Q: What are the two chains, and how does the starting design sit? The target, a bacterial pyridoxamine 5'-phosphate oxidase N-terminal domain-containing protein, is: MALAVVAEDRFPMLATMDGSQPRVRPVSPVKTDGFTVYIASMRSSNKTAEIEQCAKVELCYLTKDHDQVRVTGIAEAVTEGRTRREIWDANPLLRAYLKSVDNPEFMLYVVRPTHVRFMREWALEYFDVPLE
The binder, a nanobody numbered sequentially along its chain, starts as: QVQLQESGGGLVQAGGSLRLSCAASGRTFSSLTMGWFRQAPGKEREFVAAVNALGNITYYADSVKGRFTISRDNAKNTVFLQMNSLKPEDTAVYYCAGIDFLFIDVEEEYYEYWGKGTQVTVSS

Here is the predicted structure of the unmutated complex.
């Protein structure tokens, strides 16, 4: 159920901190492995500086039926070349948009989950989702 | 924070051309996907064109394909809309908008930064 919500919502919202100000925006995951989520971004974007200051983030997925998954986690830059190339090779849109895996604007984050919650719209409560 | 300001609107006869400019303030312009939207009186705002952060991917509404060209100059923090073969139905307020999103395939409701708009009036 929770994994189906993650698969349906292609543009989940990512929450970050800008000092004491919460910020939120849609993102497009480029790889998802269970609740571990990889996100490509422009390095010069505002969220890069926000994540550098505070790596604690949350993703919110929402279906058309208003089922909801929240992934609380830690965002880390993916600097390992094999992983970056694997994701690059698997994503024709990354290649079209950024042109080179070595583009200095190619920022890749992994969000590693620390806590996952699921809510059906009608339940009015959240259920913890085991990570393993 | 990014601030956007449009210019270049005005009155033009059908068949004519206009070039809109959108100047951005702020250091993150080069990371944004940029778009143009328009709103005619009594109608909902509609998508016109978008360009990705690098400027190499563009997308157009069917109603403007072949007549309008979106481009950007990241050194000048400016996005442009060249409008050729204008028709009375192109009459609208045109808005420049931006979003911190890598891909161009985003709905209007996700765009975060908006200019105040510039009027384009095409007379018959």
């Amino acid at each position: 159920m929770a994994l189906a919500v993650v698969a349906e919502d292609r543009f989940p919202m990512l929450a970050t901190m800008d000092g004491s100000q919460p910020r939120v925006r849609p993102v497009s995951p480029v790889k998802t492995d269970g609740f571990t989520v990889y996100i490509a971004s422009m390095r010069s974007s505002n969220k890069t500086a926000e994540i550098e200051q505070c790596a604690k983030v949350e993703l919110c997925y929402l279906t058309k039926d208003h089922d909801q998954v929240r992934v609380t986690g830690i965002a880390e830059a993916v600097t390992e070349g094999r992983t970056r190339r694997e994701i690059w090779d698997a994503n024709p849109l990354l290649r079209a948009y950024l042109k080179s895996v070595d583009n200095p604007e190619f920022m890749l984050y992994v969000v590693r989950p620390t806590h996952v919650r699921f809510m059906r719209e009608w339940a009015l409560e959240y259920f913890d989702v085991p990570l393993e | 924070q990014v601030q956007l300001q449009e210019s270049g609107g005005g009155l033009v006869q059908a068949g004519g051309s206009l070039r809109l400019s959108c100047a951005a303030s702020g250091r993150t312009f080069s990371s944004l996907t940029m778009g143009w939207f328009r709103q005619a009186p009594g109608k909902e705002r509609e998508f016109v064109a978008a360009v990705n952060a690098l400027g190499n991917i563009t997308y157009y509404a069917d109603s403007v394909k072949g007549r309008f060209t979106i481009s950007r100059d990241n050194a000048k923090n400016t996005v442009f809309l060249q409008m050729n073969s204008l028709k009375p139905e192109d009459t609208a307020v045109y808005y420049c908008a931006g979003i911190d999103f890598l891909f161009i395939d985003v709905e209007e409701e996700y765009y975060e930064y908006w200019g105040k708009g510039t009027q384009v009036t095409v007379s018959s």

A: The long CDR3 does most of the work. Its F101, L102 and F103 cover a greasy stretch of the target that includes F11, P26, M42, L93 and L94, while binder D100 forms a salt bridge with target K47. CDR2 lies along target residues A96 to K99, with the N56 side chain hydrogen-bonding to the backbone of A96. CDR1 touches the target around S44 to N46. These poses and all the effects below are a structure prediction model's plausible estimates; nothing here has been measured.

Q: Take a mutant with T to V at position 28, D to E at position 100 and F to L at position 101. What happens?

A: In the template, T28 touches target N46, D100 pairs with K47, and F101 covers F11, P26, V27 and S28. Computed binding goes down sharply, so the template stays. The model finds no dependable placement for the new residues. E100 keeps the negative charge but is longer, which may upset the pairing with K47; the three mutations cannot be separated.

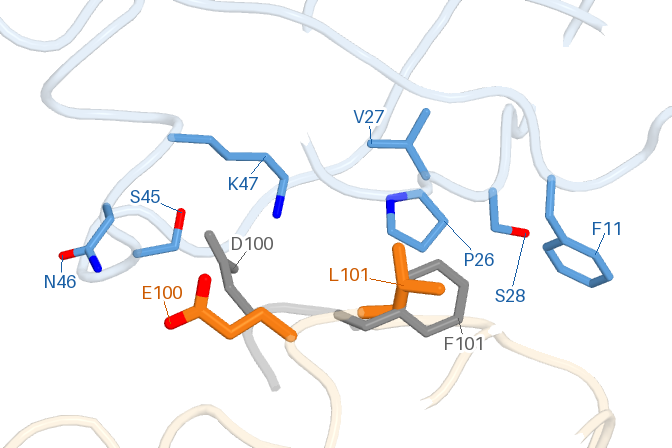
F101L and D100E near target F11, P26 and K47, with the old side chains gray, the new ones orange and the target's residues blue. These views use one predicted model apiece and draw its polar contacts as dashes; the text counts only contacts that most of the models share.

Q: And F to Y at position 101, L to D at position 102 and D to G at position 105?

A: F101 rests on F11, P26, V27 and S28, L102 on A40, M42 and L98, and D105 only grazes F11 and Y97. Predicted affinity is far lower, and the template is kept. No trustworthy contacts emerge. A likely contributor is D102, which brings a charge to a nonpolar patch.

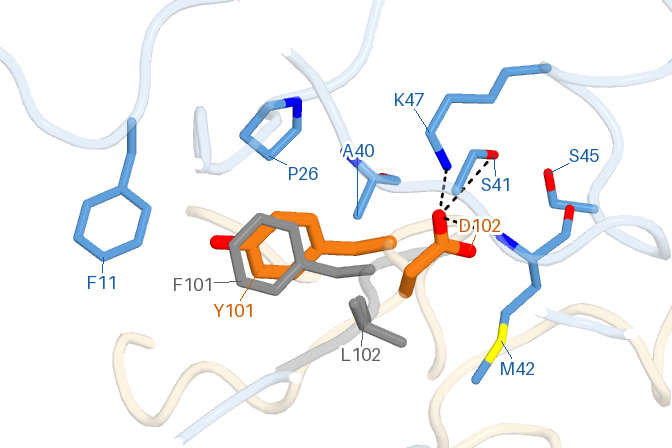
L102D and F101Y near target F11, P26, A40 and M42.

Q: What about N to L at position 52 with I to H at position 104?

A: Both residues touch target Y97, and I104 also hydrogen-bonds to it through its backbone. This mutant is predicted to impair binding badly, leaving the template in place. Its pose is too uncertain to read. Histidine is more polar than isoleucine, so it may suit the face of Y97 less well, though L52 could share the blame.

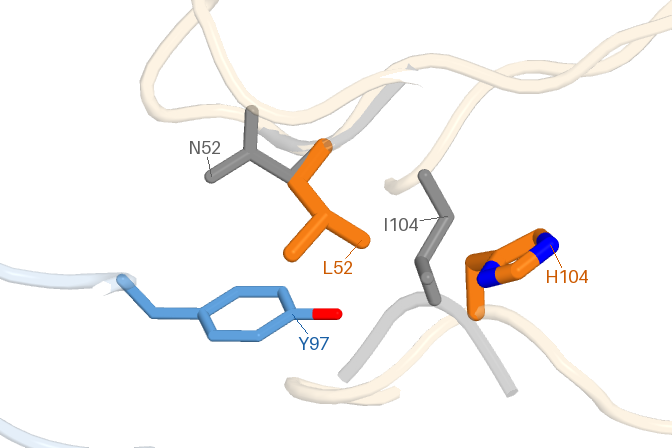
I104H and N52L beside target Y97, with the mutant laid onto the earlier design's pose.

Q: Next, I to E at position 57 and L to M at position 102?

A: I57 lies against Y97; L102 fills the space by A40, M42 and L98. By the score, the mutant is much inferior, and the template stands. The new contacts cannot be resolved. E57 swaps a greasy side chain for a charged one, a plausible cost, but M102 changes shape in the core too.

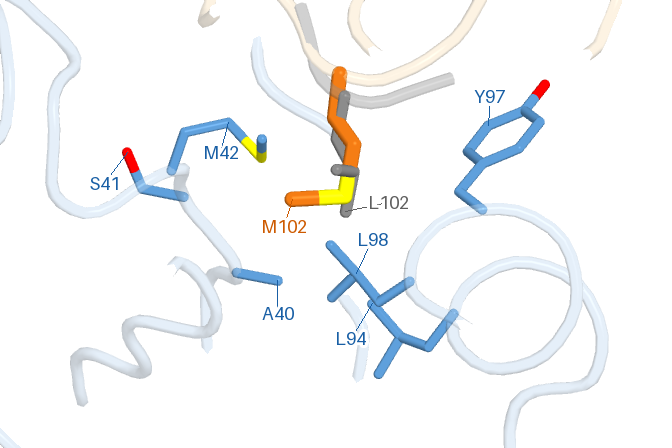
L102M near target A40, M42, Y97 and L98.

Q: Suppose position 57 goes from I to P, and position 110 from Y to F.

A: I57 touches Y97, and Y110 sits on M13 and P26. Computed binding falls steeply, so the template is unchanged. The model offers no firm interface. Proline is rigid and may disturb the CDR2 strand, while Y110F removes only a hydroxyl; the pair does not show which matters.

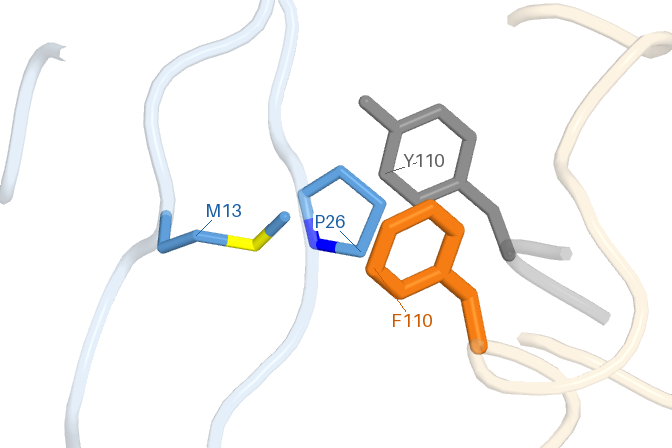
Y110F near target M13 and P26.

Q: How does a mutant with T to Y at position 28 and F to Y at position 103 fare?

A: T28 touches N46, and F103 is buried among S28, V30, L93, L94 and Y97. The predicted affinity is much lower, and the template remains. Neither tyrosine is placed reliably. Y103 would bring a polar hydroxyl into a mostly greasy pocket, and Y28 is far bulkier than threonine; either could hurt.

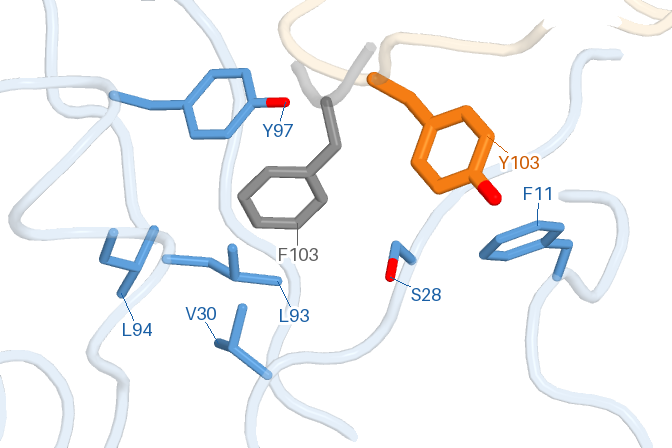
F103Y near target V30, L93, L94 and Y97, with the mutant laid onto the earlier design's pose.

Q: Now T to S at position 28, L to V at position 102 and F to Q at position 103?

A: The old residues are the same N46 contact, the A40, M42 and L98 contact, and the pocket around L93 and L94. Binding is again predicted to be strongly impaired, and the template holds. No settled pose appears. Q103 is polar and lacks the aromatic ring, a poor match for that pocket, though V102 also gives up some greasy bulk.

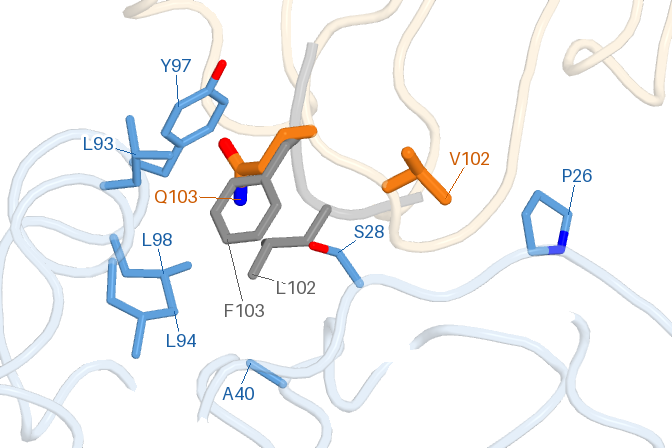
L102V and F103Q near target A40, L93, L94 and L98, with the mutant laid onto the earlier design's pose.

Q: Try L to I at position 54, I to T at position 57 and F to S at position 101.

A: L54 touches M42 and L98, I57 touches Y97, and F101 spans F11 to S28. The mutant is far inferior by the score; the template is retained. Its interface is left undefined. S101 is small and polar, so it probably covers much less of the greasy surface, but the mutations act together.

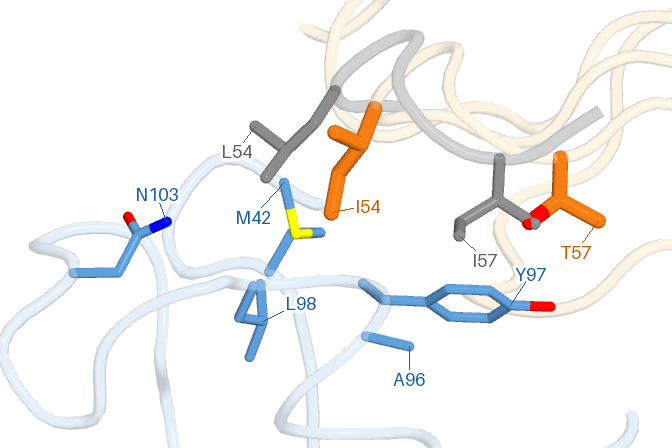
L54I and I57T near target M42, Y97 and L98.

Q: What of S to R at position 31 with F to W at position 101?

A: S31 fits against M42, S44 and S45, and F101 against F11, P26, V27 and S28. Computed binding drops heavily, so the template carries on. The model cannot place either side chain with assurance. R31 is much larger than serine and may crowd its spot, and W101 adds bulk as well.

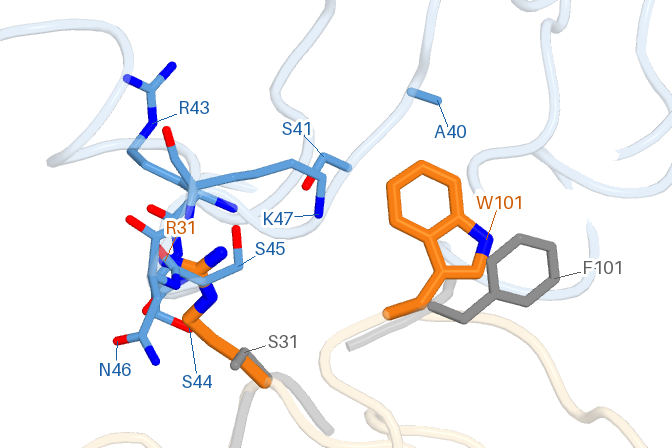
F101W and S31R near target M42, S44, S45 and K47, with the mutant laid onto the earlier design's pose.

Q: And S to V at position 30, N to D at position 52 and L to W at position 54?

A: S30 only skims M42 and S44, N52 touches Y97, and L54 touches M42 and L98. Predicted affinity goes down by a wide margin, and the template is kept. Contacts are again unreadable. W54 is bulkier than leucine and D52 adds a charge; either might disrupt CDR2.

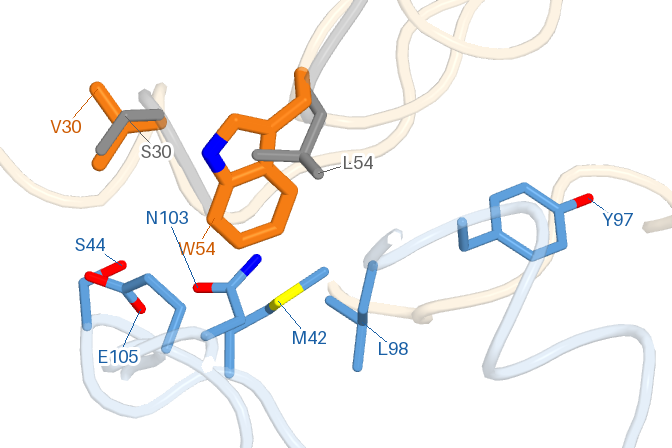
L54W and S30V near target M42, S44, L98 and E105.

Q: Consider F to K at position 101 plus Y to W at position 110.

A: F101 covers F11, P26, V27 and S28; Y110 covers M13 and P26. Computed binding is essentially unchanged, so the template stays. K101 keeps F11 and P26 but loses V27 and S28, W110 keeps both its contacts, and I57 gains A96. Lysine's long carbon chain may be enough to keep the greasy contacts it retains.

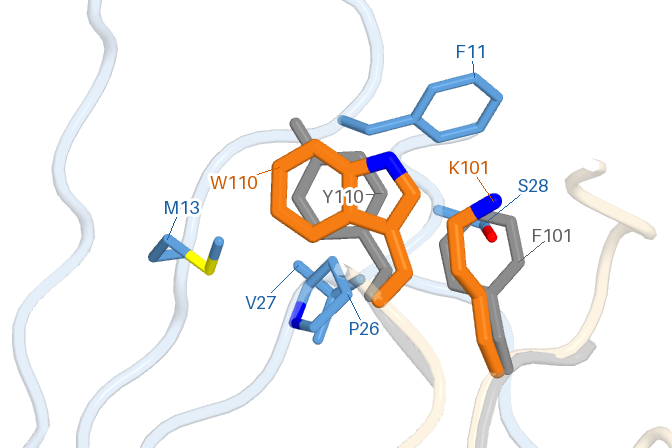
F101K and Y110W near target F11, M13 and P26.

Q: Then S to G at position 31, A to G at position 53 and D to L at position 105?

A: S31 touches M42, S44 and S45, A53 touches M42, and D105 hardly meets F11 and Y97. This mutant is predicted to improve binding and becomes the new template. The two glycines make only slight contact, but L105 now rests on F11, and Y113 gains a hydrogen bond to N46. Greasy leucine suits F11 better than charged aspartate, a likely but unisolated benefit.

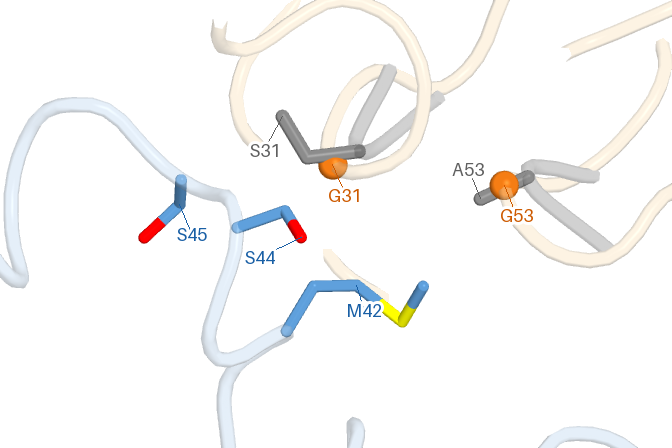
S31G and A53G near target M42, S44 and S45.

Q: On that template, how about T to S at position 28, F to V at position 101 and Y to Q at position 110?

A: T28 now touches S44, S45 and N46, with a hydrogen bond to N46; F101 is as before, and Y110 lies on F11 and P26. The mutant is inferior by the score, so the template stays. S28 keeps its bond to N46 and adds one to the backbone of S44, while the backbones of G31 and D100 gain bonds to S44 and K47. But V101 reaches only P26, and Q110 nearly leaves it. The lost greasy contact probably outweighs the added bonds.

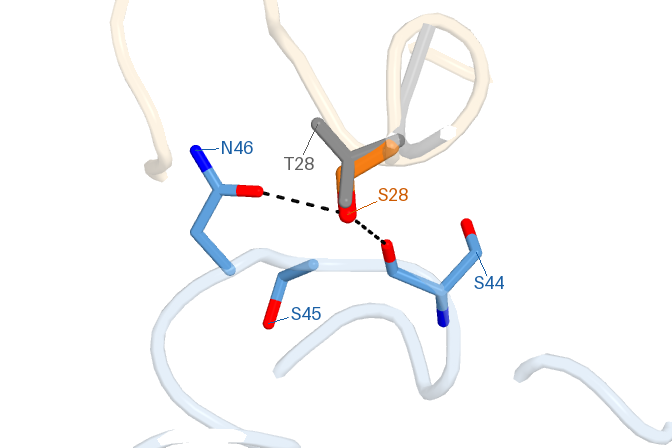
T28S near target S44, S45 and N46.

Q: What do N to S at position 52 and G to A at position 53 do?

A: N52 touches Y97, and G53 just brushes M42. Predicted affinity is about level, and the template is not replaced. S52 still meets Y97, and A53 sits more fully on M42. Serine is small and polar like asparagine, which may be why it is tolerated.

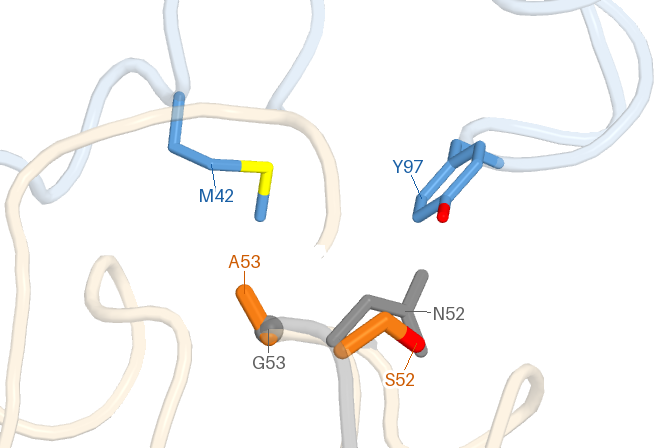
N52S and G53A near target M42 and Y97.

Q: Next, N to V at position 56, F to W at position 101 and L to V at position 102?

A: N56 hydrogen-bonds to the backbone of A96 and touches K99; F101 and L102 hold their usual greasy contacts. Computed binding goes down greatly, and the template survives. No reliable pose is found. The side chain of V56 cannot make that hydrogen bond, a probable loss, though the CDR3 changes may contribute.

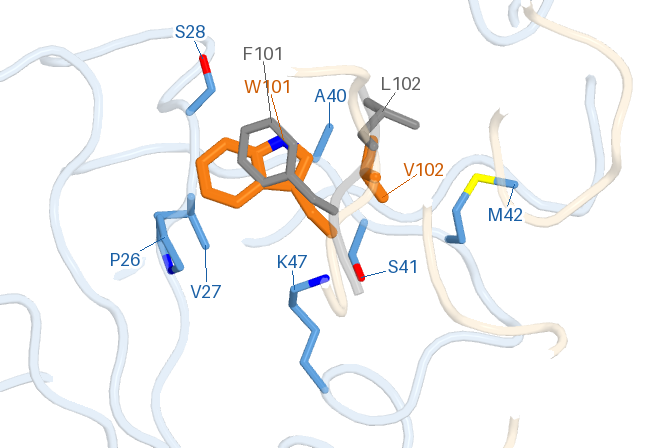
F101W and L102V near target P26, V27, A40 and M42.

Q: And T to G at position 28 with I to V at position 57?

A: T28 touches S44, S45 and N46 and hydrogen-bonds to N46; I57 touches A96 and Y97. The mutant is superior by the score and becomes the template. G28 has little contact left, V57 keeps Y97, and Y113 loses its bond to N46. In return, the R27 backbone bonds to N46 and L54 reaches E105. The contacts do not clearly explain the gain.

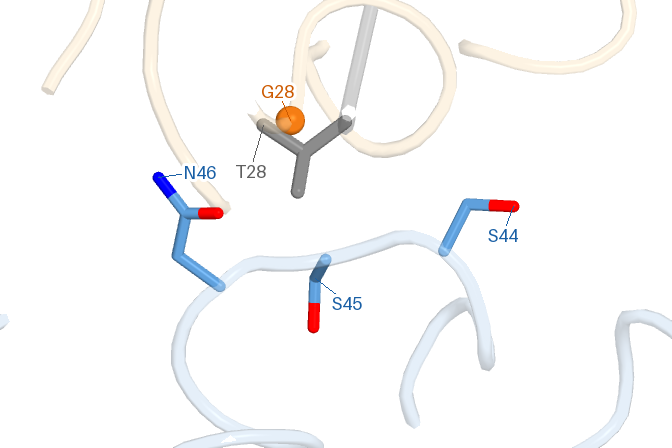
T28G near target S44, S45 and N46.

Q: Where does that leave the design?

A: This last template is the best overall, with a computed score far above the start. It carries G28, G31, G53, V57 and L105: QVQLQESGGGLVQAGGSLRLSCAASGRGFSGLTMGWFRQAPGKEREFVAAVNGLGNVTYYADSVKGRFTISRDNAKNTVFLQMNSLKPEDTAVYYCAGIDFLFILVEEEYYEYWGKGTQVTVSS

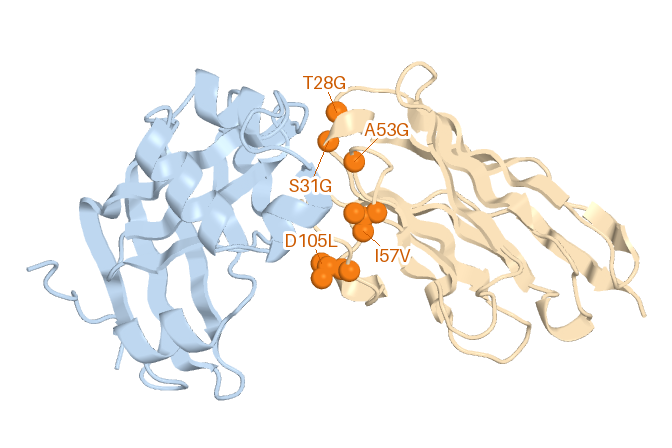
The whole final complex, target pale blue and binder pale orange, with the side chains that differ from the start as orange spheres.

Q: So what does this target want from a binder?

A: The predictions favor a greasy CDR3 core: L102 against A40, M42 and L98, and F103 in the pocket of L93, L94 and Y97. Every replacement tried at either position scored far worse, though always alongside other mutations. Position 101 wants reach over F11 and P26: phenylalanine serves well, lysine held level beside W110, and the other replacements fell. Leucine at 105 arrived with a gain, but not alone. Keeping D100 opposite K47 looks prudent.

In CDR2, N56 is worth keeping for its bond to A96. Position 52 seems to prefer a small polar residue, N or S, over L or D. Position 57 favors a branched greasy residue, I or V, against Y97; mutants with E, P or T there fell. L54 is best left alone, while 53 accepts G or A.

In CDR1, glycine at 28 and 31 appears in the improved mutants, whereas bulky Y28 and R31 appear in poor ones. Above all, avoid charge or lost bulk in the greasy core. Since most mutations came in groups, these are leanings, not proofs.